# Substitutions in a minibinder against a Vibrionaceae NIPSNAP domain-containing protein

A proline set within a helix marked the binding site on the target, a NIPSNAP domain-containing protein from Vibrionaceae. The binder was an 84-residue design with three helices. All structures and binding effects below were model predictions, and experiments might show otherwise.

Target sequence: MAIVELREYKLRPGMMKKWLVWMESQILPYQISKGMKVLNTFTHEDEQGEQWFIWLREFQSMEHREEVYARTYNEWWKETMRPKVFEHIYENEVRVRLLSPQTLMD

Starting binder: GEEEEEIFEEIEEEAEREFEAFDDTLFEILKEGGEDAEERFRLVLDYYERRLRRRFRRGGNRAVLEAAIRRFVALFLRYFGRRR

Predicted starting complex, target first:
Amino acid sequence: MAIVELREYKLRPGMMKKWLVWMESQILPYQISKGMKVLNTFTHEDEQGEQWFIWLREFQSMEHREEVYARTYNEWWKETMRPKVFEHIYENEVRVRLLSPQTLMD
Amino acid sequence: GEEEEEIFEEIEEEAEREFEAFDDTLFEILKEGGEDAEERFRLVLDYYERRLRRRFRRGGNRAVLEAAIRRFVALFLRYFGRRR
């Protein structure tokens, strides 16, 4: 029933510091206020030296995810924030995977 | 000293800016409403409390930090009045 969304963003050269500052100052407060439960955030450097921002978001169900998405990704976000996101990351390199959380560590 | 006072003043100003951002965010949740509004408030409270603690970890005034967190919790309770 609960789902965890794994998202991976490849950063344009030199953008990681600006991205992290903006994630903290604007993106995270905004998206959390809309119902995004952010579990953790990470950075990773791959074998080619490319920089990745990786984060996990949890939803109570696919239906809940749809509700949160509709509230979060409104017209203002699409017109104002989304273009700024793609100034920092490559749109065609965004990776998304839906995971089923397990209670093996509880 | 004068340098220490400037640092404390910056800490208090930053805490006030954090509170204003928190207050604005809660107000927007109230305007939107919805069955999950209280849960969204809890997520926002948790986020801002963690952010405030992280920013003041480096030897900030603990009394200022704890007072700011109490203001965050009090604002939450003012709007929902049931739980922290």
């Amino acid at each position: 029933m609960a789902i965890v969304e794994l998202r991976e963003y490849k950063l344009r050269p030199g953008m990681m510091k600006k991205w992290l500052v903006w994630m903290e100052s604007q993106i995270l407060p905004y998206q959390i206020s809309k119902g995004m439960k952010v579990l953790n955030t990470f950075t990773h450097e791959d074998e080619q030296g490319e920089q990745w921002f990786i984060w996990l978001r949890e939803f109570q169900s696919m239906e809940h995810r749809e509700e949160v998405y509709a509230r979060t990704y409104n017209e203002w976000w699409k017109e104002t924030m989304r273009p700024k996101v793609f100034e920092h990351i490559y749109e065609n390199e965004v990776r998304v995977r839906l995971l089923s959380p397990q209670t093996l560590m509880d | 000293g004068e340098e220490e006072e400037e640092i404390f003043e910056e800490i208090e100003e930053e805490a006030e800016r954090e509170f204003e951002a928190f207050d604005d965010t809660l107000f927007e949740i109230l305007k939107e409403g919805g069955e999950d509004a209280e849960e969204r408030f809890r997520l926002v409270l948790d986020y801002y409390e963690r952010r405030l603690r992280r920013r003041f970890r480096r030897g900030g005034n603990r009394a200022v930090l704890e007072a700011a967190i109490r203001r965050f919790v009090a604002l939450f309770l003012r709007y929902f009045g049931r739980r922290r």

In the starting complex, binder helices 1 and 2 lay against the target stretch from Glu24 to Gly35, and Asp36 in the loop between them formed a salt bridge with target Arg71. Each variant was made from, and compared with, the best design so far, called the working design.

## 1. p.Thr25Leu

Thr25, in binder helix 1, only grazed target Ser33. The model predicted that p.Thr25Leu strengthened the interface. Leucine packed against target Pro29 and Ser33, probably because its longer, nonpolar side chain covered surface beyond the reach of threonine. The substitution was carried forward.

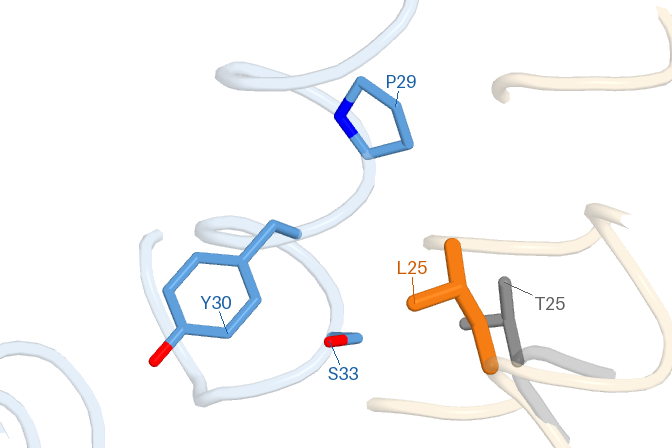
The p.Thr25Leu substitution beside target Pro29, Tyr30 and Ser33, with the old side chain in gray, the new one in orange and target residues in blue. Here and below, any dashes link polar atoms that lie close in one sampled model; only those that persist from model to model count as bonds in the text.

## 2. p.Ala21Phe

Ala21, a turn earlier in binder helix 1, had no persistent target contact. The p.Ala21Phe variant was computed to be the stronger binder. The ring rested on target Gln26 and Pro29, apparently extending the packed surface. Binder Arg51 also traded its backbone hydrogen bond to target Glu24 for a salt bridge and gained packing on Ser25. This variant became the working design.

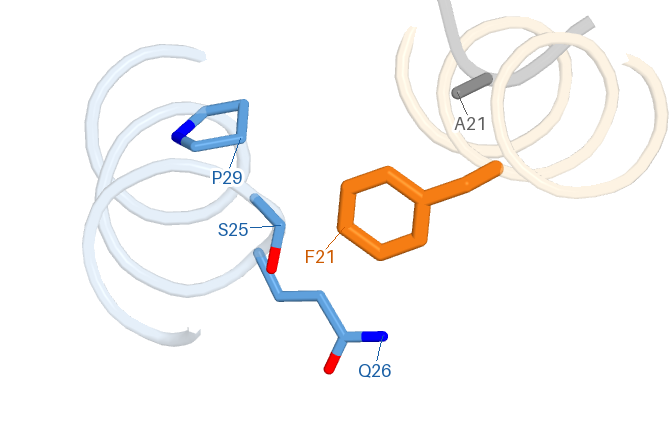
The p.Ala21Phe substitution with target Ser25, Gln26 and Pro29.

## 3. p.Glu20Arg

Glu20, in binder helix 1, did not engage the target. In predicted binding, p.Glu20Arg left the binder about on par with the working design. Arginine made no lasting contact either, so the charge reversal probably lay too far from the target to matter. It was not retained.

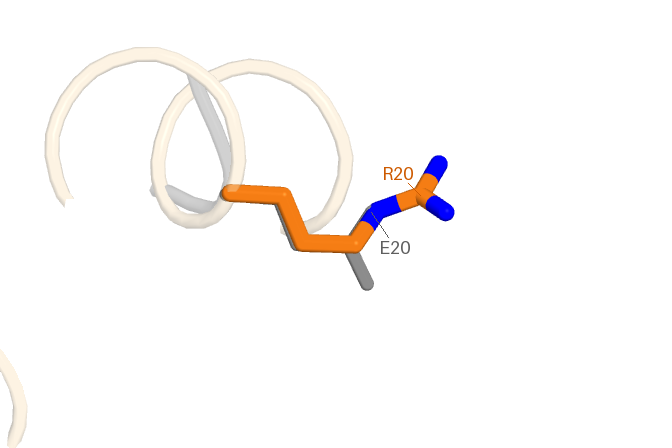
The p.Glu20Arg substitution, with no target residue near enough to draw.

## 4. p.Arg57Gly

Arg57, in binder helix 2, made no steady target contact. If tested, p.Arg57Gly would be expected to come out roughly level with the working design. Glycine also stayed clear of the target, and its tendency to loosen helices had no evident cost here. The working design was unchanged.

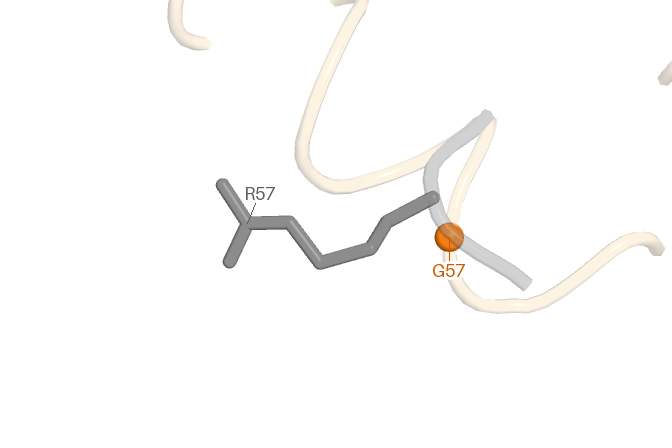
The p.Arg57Gly substitution, with no target residue in drawing range.

## 5. p.Arg40Glu

Arg40, in binder helix 2, hydrogen-bonded to the backbone of target Ser33 and packed against Ser33, Lys34, Gly35 and Arg71, the last of which shared its positive charge. With p.Arg40Glu, binding was expected to fall sharply. The model could not place this variant on the target with confidence. An acid might have seemed a better neighbor for target Arg71, but arginine's reach and hydrogen bonding probably outweighed any repulsion. Arg40 was kept.

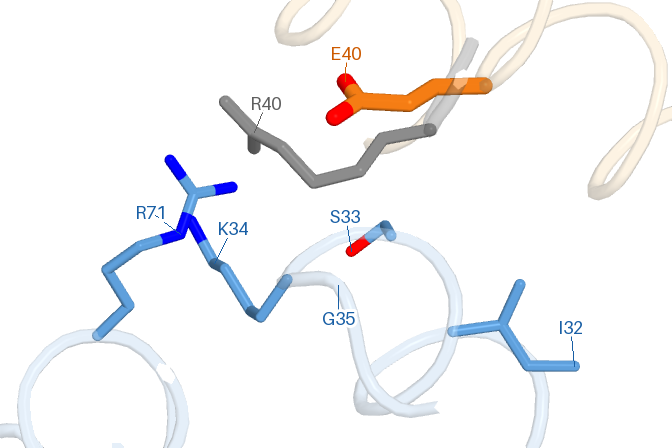
The p.Arg40Glu substitution with target Ile32, Ser33, Lys34, Gly35 and Arg71.

## 6. p.Phe22Met

Phe22, in binder helix 1, packed against target Pro29. According to the model, p.Phe22Met left the strength of the interface essentially intact. Methionine made no persistent contact, and binder Phe21 also left Pro29, while binder Tyr48 settled onto it. That exchange may have offset the loss. The substitution was not adopted.

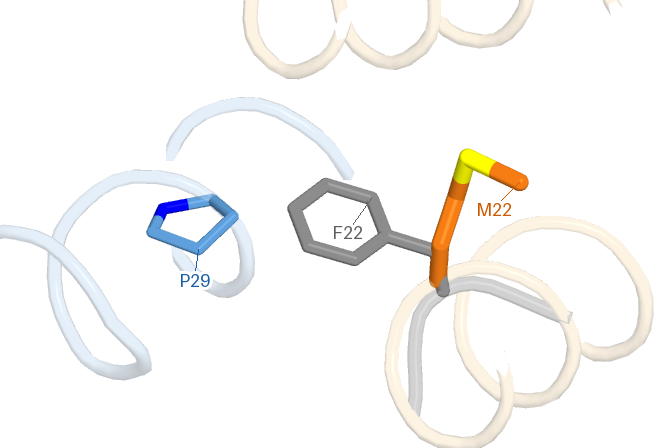
The p.Phe22Met substitution beside target Pro29.

## 7. p.Asp24Phe+p.Val73Arg

Neither Asp24 in binder helix 1 nor Val73 in helix 3 had a steady target contact. The p.Asp24Phe+p.Val73Arg variant was predicted to bind more strongly than the working design.

Phe24 packed on target Trp76, whereas Arg73 remained away from the target. Binder Phe21 and Phe22 left target Pro29, with Phe21 moving onto Tyr30 and Trp76, and binder Glu28 gained a salt bridge with target Lys34. The new aromatic cluster was a plausible explanation, but neither substitution was tested alone. Both were carried forward.

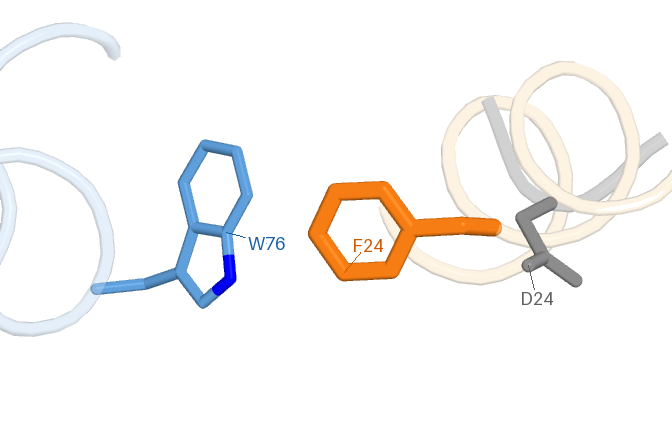
The p.Asp24Phe substitution beside target Trp76.

## 8. p.Glu39Gln+p.Arg51Phe

In binder helix 2, Glu39 had no lasting target contact, while Arg51 packed on target Glu24 and Ser25 and formed a salt bridge with Glu24. Together, p.Glu39Gln+p.Arg51Phe made the binder inferior in predicted binding. Gln39 contacted nothing steadily, and Phe51 kept the packing without the salt bridge. Binder Phe21 also lost target Tyr30 and Trp76. The missing charge pair was a likely cause, though this variant could not separate the substitutions. Neither was kept.

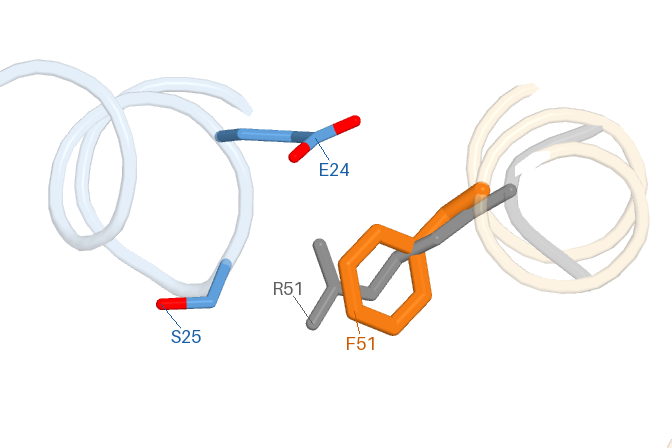
The p.Arg51Phe substitution of the double variant, with target Glu24 and Ser25.

## 9. p.Arg51Phe

Binder Arg51, the salt-bridge partner of target Glu24, was next replaced alone. If tested, p.Arg51Phe would be expected to finish behind the working design. The ring still packed on target Glu24 and Ser25, but binder Phe21 lost Tyr30 and Arg40 lost its packing on Ser33. This substitution thus sufficed for a predicted decline, probably because a neutral ring could not pair with the carboxylate. It was discarded.

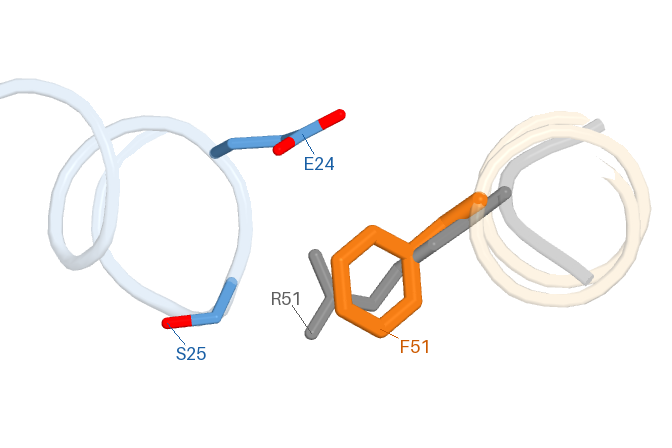
The single p.Arg51Phe substitution beside target Glu24 and Ser25.

## 10. p.Arg40Gln

Binder Arg40 spanned target Ser33 to Gly35 and reached Arg71. Once p.Arg40Gln was introduced, binding was expected to drop steeply. Glutamine preserved the hydrogen bond to the Ser33 backbone but none of the packing. Salt bridges from binder Glu28 to target Lys34 and from binder Asp36 to target Arg71 also disappeared. The hydrogen bond alone seemed insufficient to seat this end of the interface, and the variant was set aside.

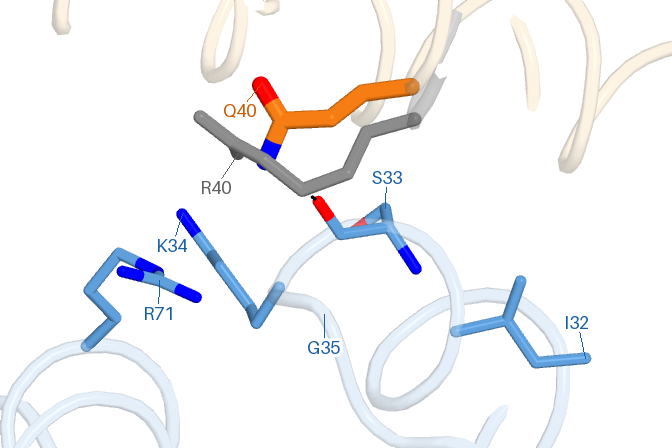
The p.Arg40Gln substitution with target Ile32, Ser33, Lys34, Gly35 and Arg71.

## 11. p.Arg51Phe+p.Leu65Ala

Binder Arg51 paired with target Glu24, whereas Leu65 in helix 3 had no persistent target contact. The model indicated that p.Arg51Phe+p.Leu65Ala weakened the interface. Phe51 packed without a salt bridge, Ala65 stayed off the target, and binder Leu25 lost target Ser33. The result resembled p.Arg51Phe alone, so no effect of the alanine was needed to explain it. Neither substitution was retained.

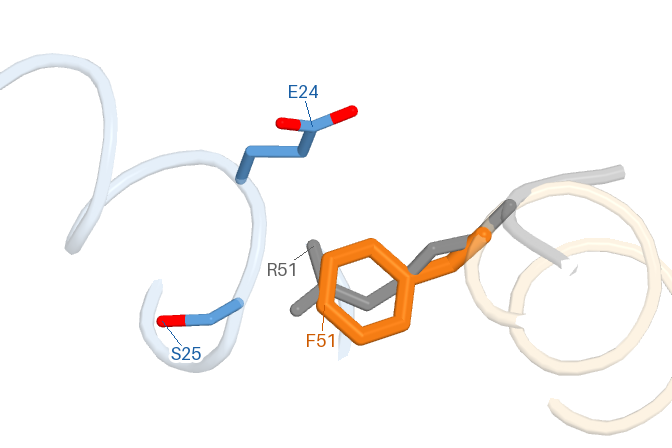
The p.Arg51Phe substitution of this pair, with target Glu24 and Ser25.

## 12. p.Arg40Asn

Binder Arg40 supplied both a hydrogen bond and broad packing around target Ser33. The p.Arg40Asn variant was modelled as a far weaker binder. Asparagine packed only on Ser33, without the hydrogen bond, and binder Asp36 lost its salt bridge to target Arg71. As with glutamate and glutamine, a shorter side chain lacking the guanidinium group apparently could not span this surface. Arg40 remained.

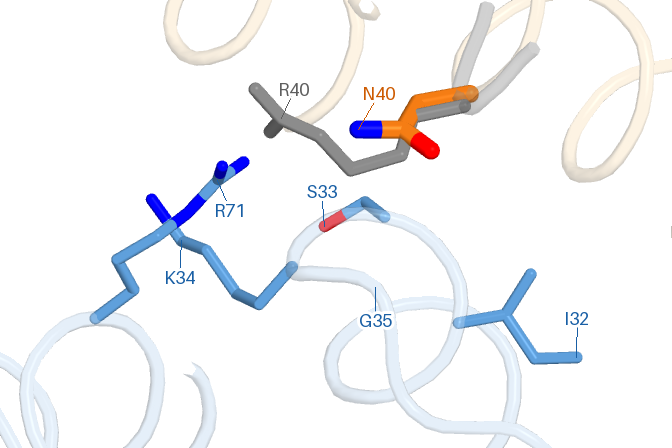
The p.Arg40Asn substitution with target Ile32, Ser33, Lys34, Gly35 and Arg71.

## 13. p.Arg51Gln

Binder Arg51 lay across target Glu24 and Ser25, pairing with the acid. In predicted binding, p.Arg51Gln placed the binder below the working design. Glutamine packed on Glu24 but lost Ser25 and the salt bridge. Since both an aromatic and a neutral polar replacement fell short, positive charge was probably what this position required. The substitution was not adopted.

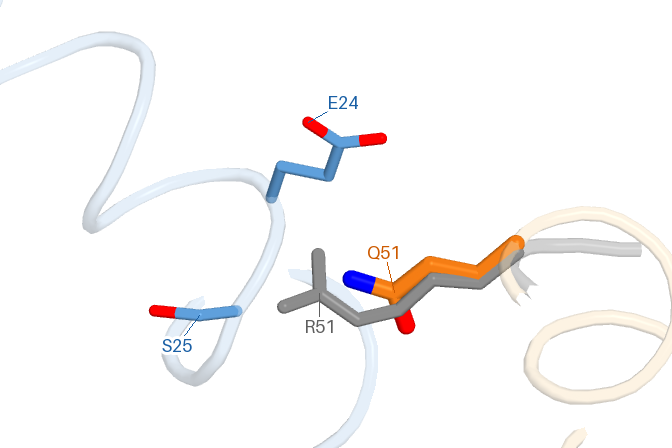
The p.Arg51Gln substitution beside target Glu24 and Ser25.

## 14. p.Tyr47Met

Tyr47, in binder helix 2, hydrogen-bonded to the backbone of target Glu24 and packed on Glu24, Leu28, Pro29 and Ile32. In a test, p.Tyr47Met would be expected to trail the working design. Methionine kept only Pro29 and Ile32, and binder Phe21 lost target Tyr30 and Trp76. Tyrosine probably suited this patch because its ring covered nonpolar surface while its hydroxyl could reach the backbone. Tyr47 was kept.

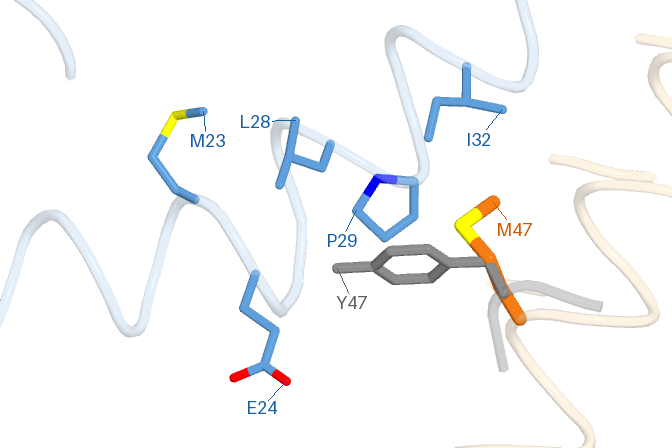
The p.Tyr47Met substitution with target Met23, Glu24, Leu28, Pro29 and Ile32.

## 15. p.Arg51Phe+p.Leu77Arg

Binder Arg51 formed its salt bridge with target Glu24, and Leu77 in helix 3 made no steady target contact. With p.Arg51Phe+p.Leu77Arg, binding was expected to decrease. Phe51 again offered packing alone, and binder Leu25 and Arg40 lost their packing on target Ser33. Arg77 did not engage the target, so its charge presumably could not replace the one removed. The working design stood.

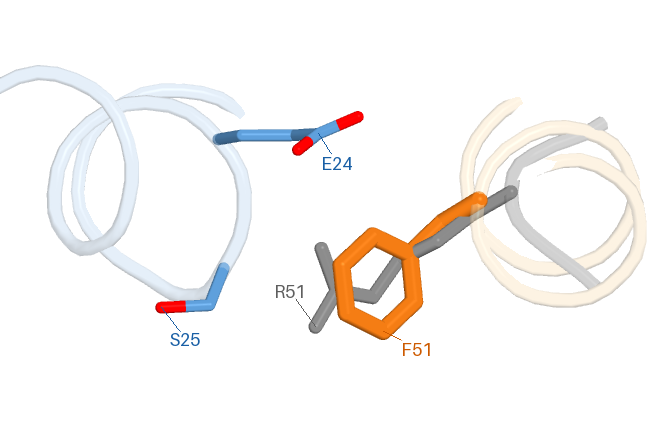
The p.Arg51Phe substitution from this variant, near target Glu24 and Ser25.

## 16. p.Phe21Gly

Phe21, in binder helix 1, packed on target Gln26, Tyr30 and Trp76. The model predicted that p.Phe21Gly greatly weakened the interface. Glycine made no lasting contact, binder Phe24 lost target Trp76, and binder Arg51 lost its salt bridge with target Glu24. Together with the earlier gain over alanine, this suggested that the large ring supported neighboring contacts as well as its own, although glycine may also have loosened the helix. Phe21 was retained.

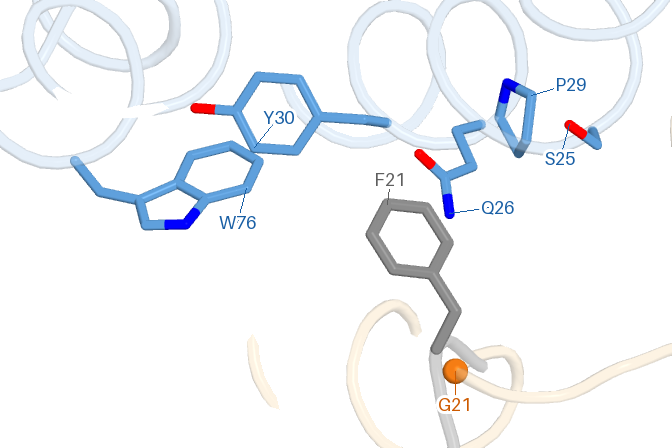
The p.Phe21Gly substitution with target Ser25, Gln26, Pro29, Tyr30 and Trp76.

## 17. p.Tyr48Gln

Tyr48, in binder helix 2, packed against target Pro29. The p.Tyr48Gln variant was computed to be the weaker binder. Glutamine only brushed the proline, binder Phe21 lost target Tyr30 and Trp76, and the salt bridge from binder Arg51 to target Glu24 disappeared. Aromatic rings stack well on proline, and a flexible amide was probably a poorer fit. The variant was dropped.

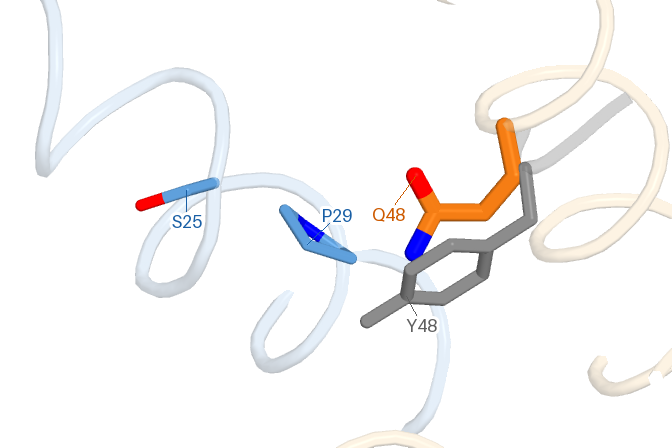
The p.Tyr48Gln substitution beside target Ser25 and Pro29.

## 18. p.Arg51Phe+p.Gly81Ala

Binder Arg51 contacted target Glu24 and Ser25, while Gly81 in helix 3 had no persistent target contact. In predicted binding, p.Arg51Phe+p.Gly81Ala was inferior to the working design. Phe51 packed on the same residues without the salt bridge, Ala81 stayed off the target, and binder Glu28 lost its pairing with target Lys34. The charge removed at position 51 again offered the simplest explanation. Neither substitution was kept.

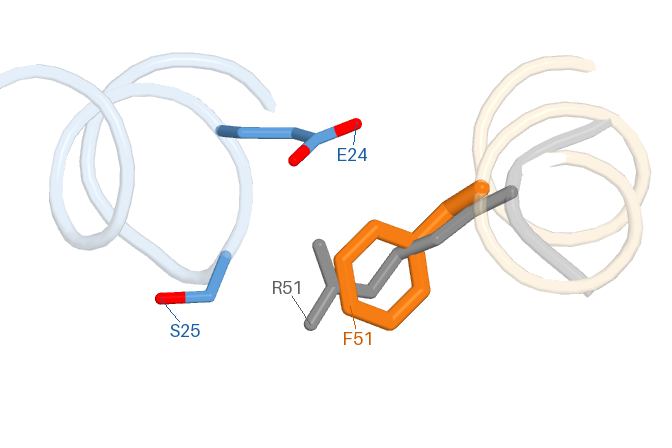
The p.Arg51Phe substitution of this combination, next to target Glu24 and Ser25.

## The best design and the target's preferences

The best design was variant 7, which carried p.Ala21Phe+p.Asp24Phe+p.Thr25Leu+p.Val73Arg. It was predicted to bind far better than the starting design, and its interface was modelled with confidence.

Final binder: GEEEEEIFEEIEEEAEREFEFFDFLLFEILKEGGEDAEERFRLVLDYYERRLRRRFRRGGNRAVLEAAIRRFRALFLRYFGRRR

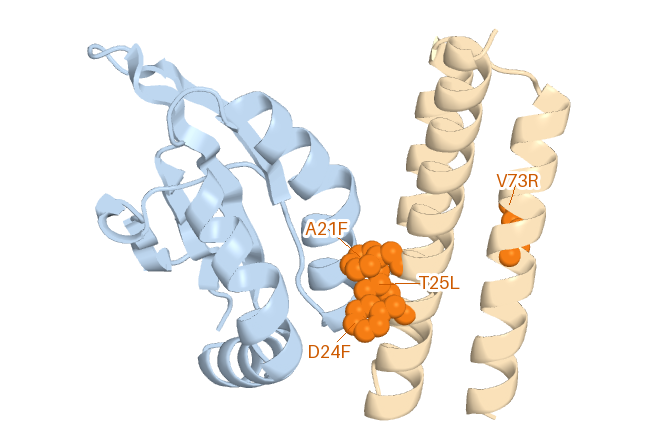
The final complex, with the target in pale blue, the binder in pale orange and side chains that differ from the start as orange spheres.

On binder helix 1, the predictions favored large nonpolar side chains: Phe21 against target Gln26, Tyr30 and Trp76, and Leu25 against Pro29, Tyr30 and Ser33. Phe24 also packed on Trp76, although its benefit was never separated from that of Arg73. Binder Glu28, Glu32 and Asp36 complemented target Lys34 and Arg71, but these acids were not varied.

On helix 2, the predictions favored arginine at position 40, for its reach across target Ser33 to Gly35 and Arg71, and at position 51, for pairing with Glu24, which binder Arg54 also engaged. Between them, Tyr47 covered target Leu28, Pro29 and Ile32 while bonding to the Glu24 backbone, and Tyr48 rested on Pro29.

Substitutions at binder positions 20, 22 and 57 made little predicted difference. The changes to avoid, according to the predictions, were above all shortening Arg40 or removing the Phe21 ring, followed by neutralizing Arg51 or exchanging Tyr47 or Tyr48 for a flexible, nonaromatic side chain.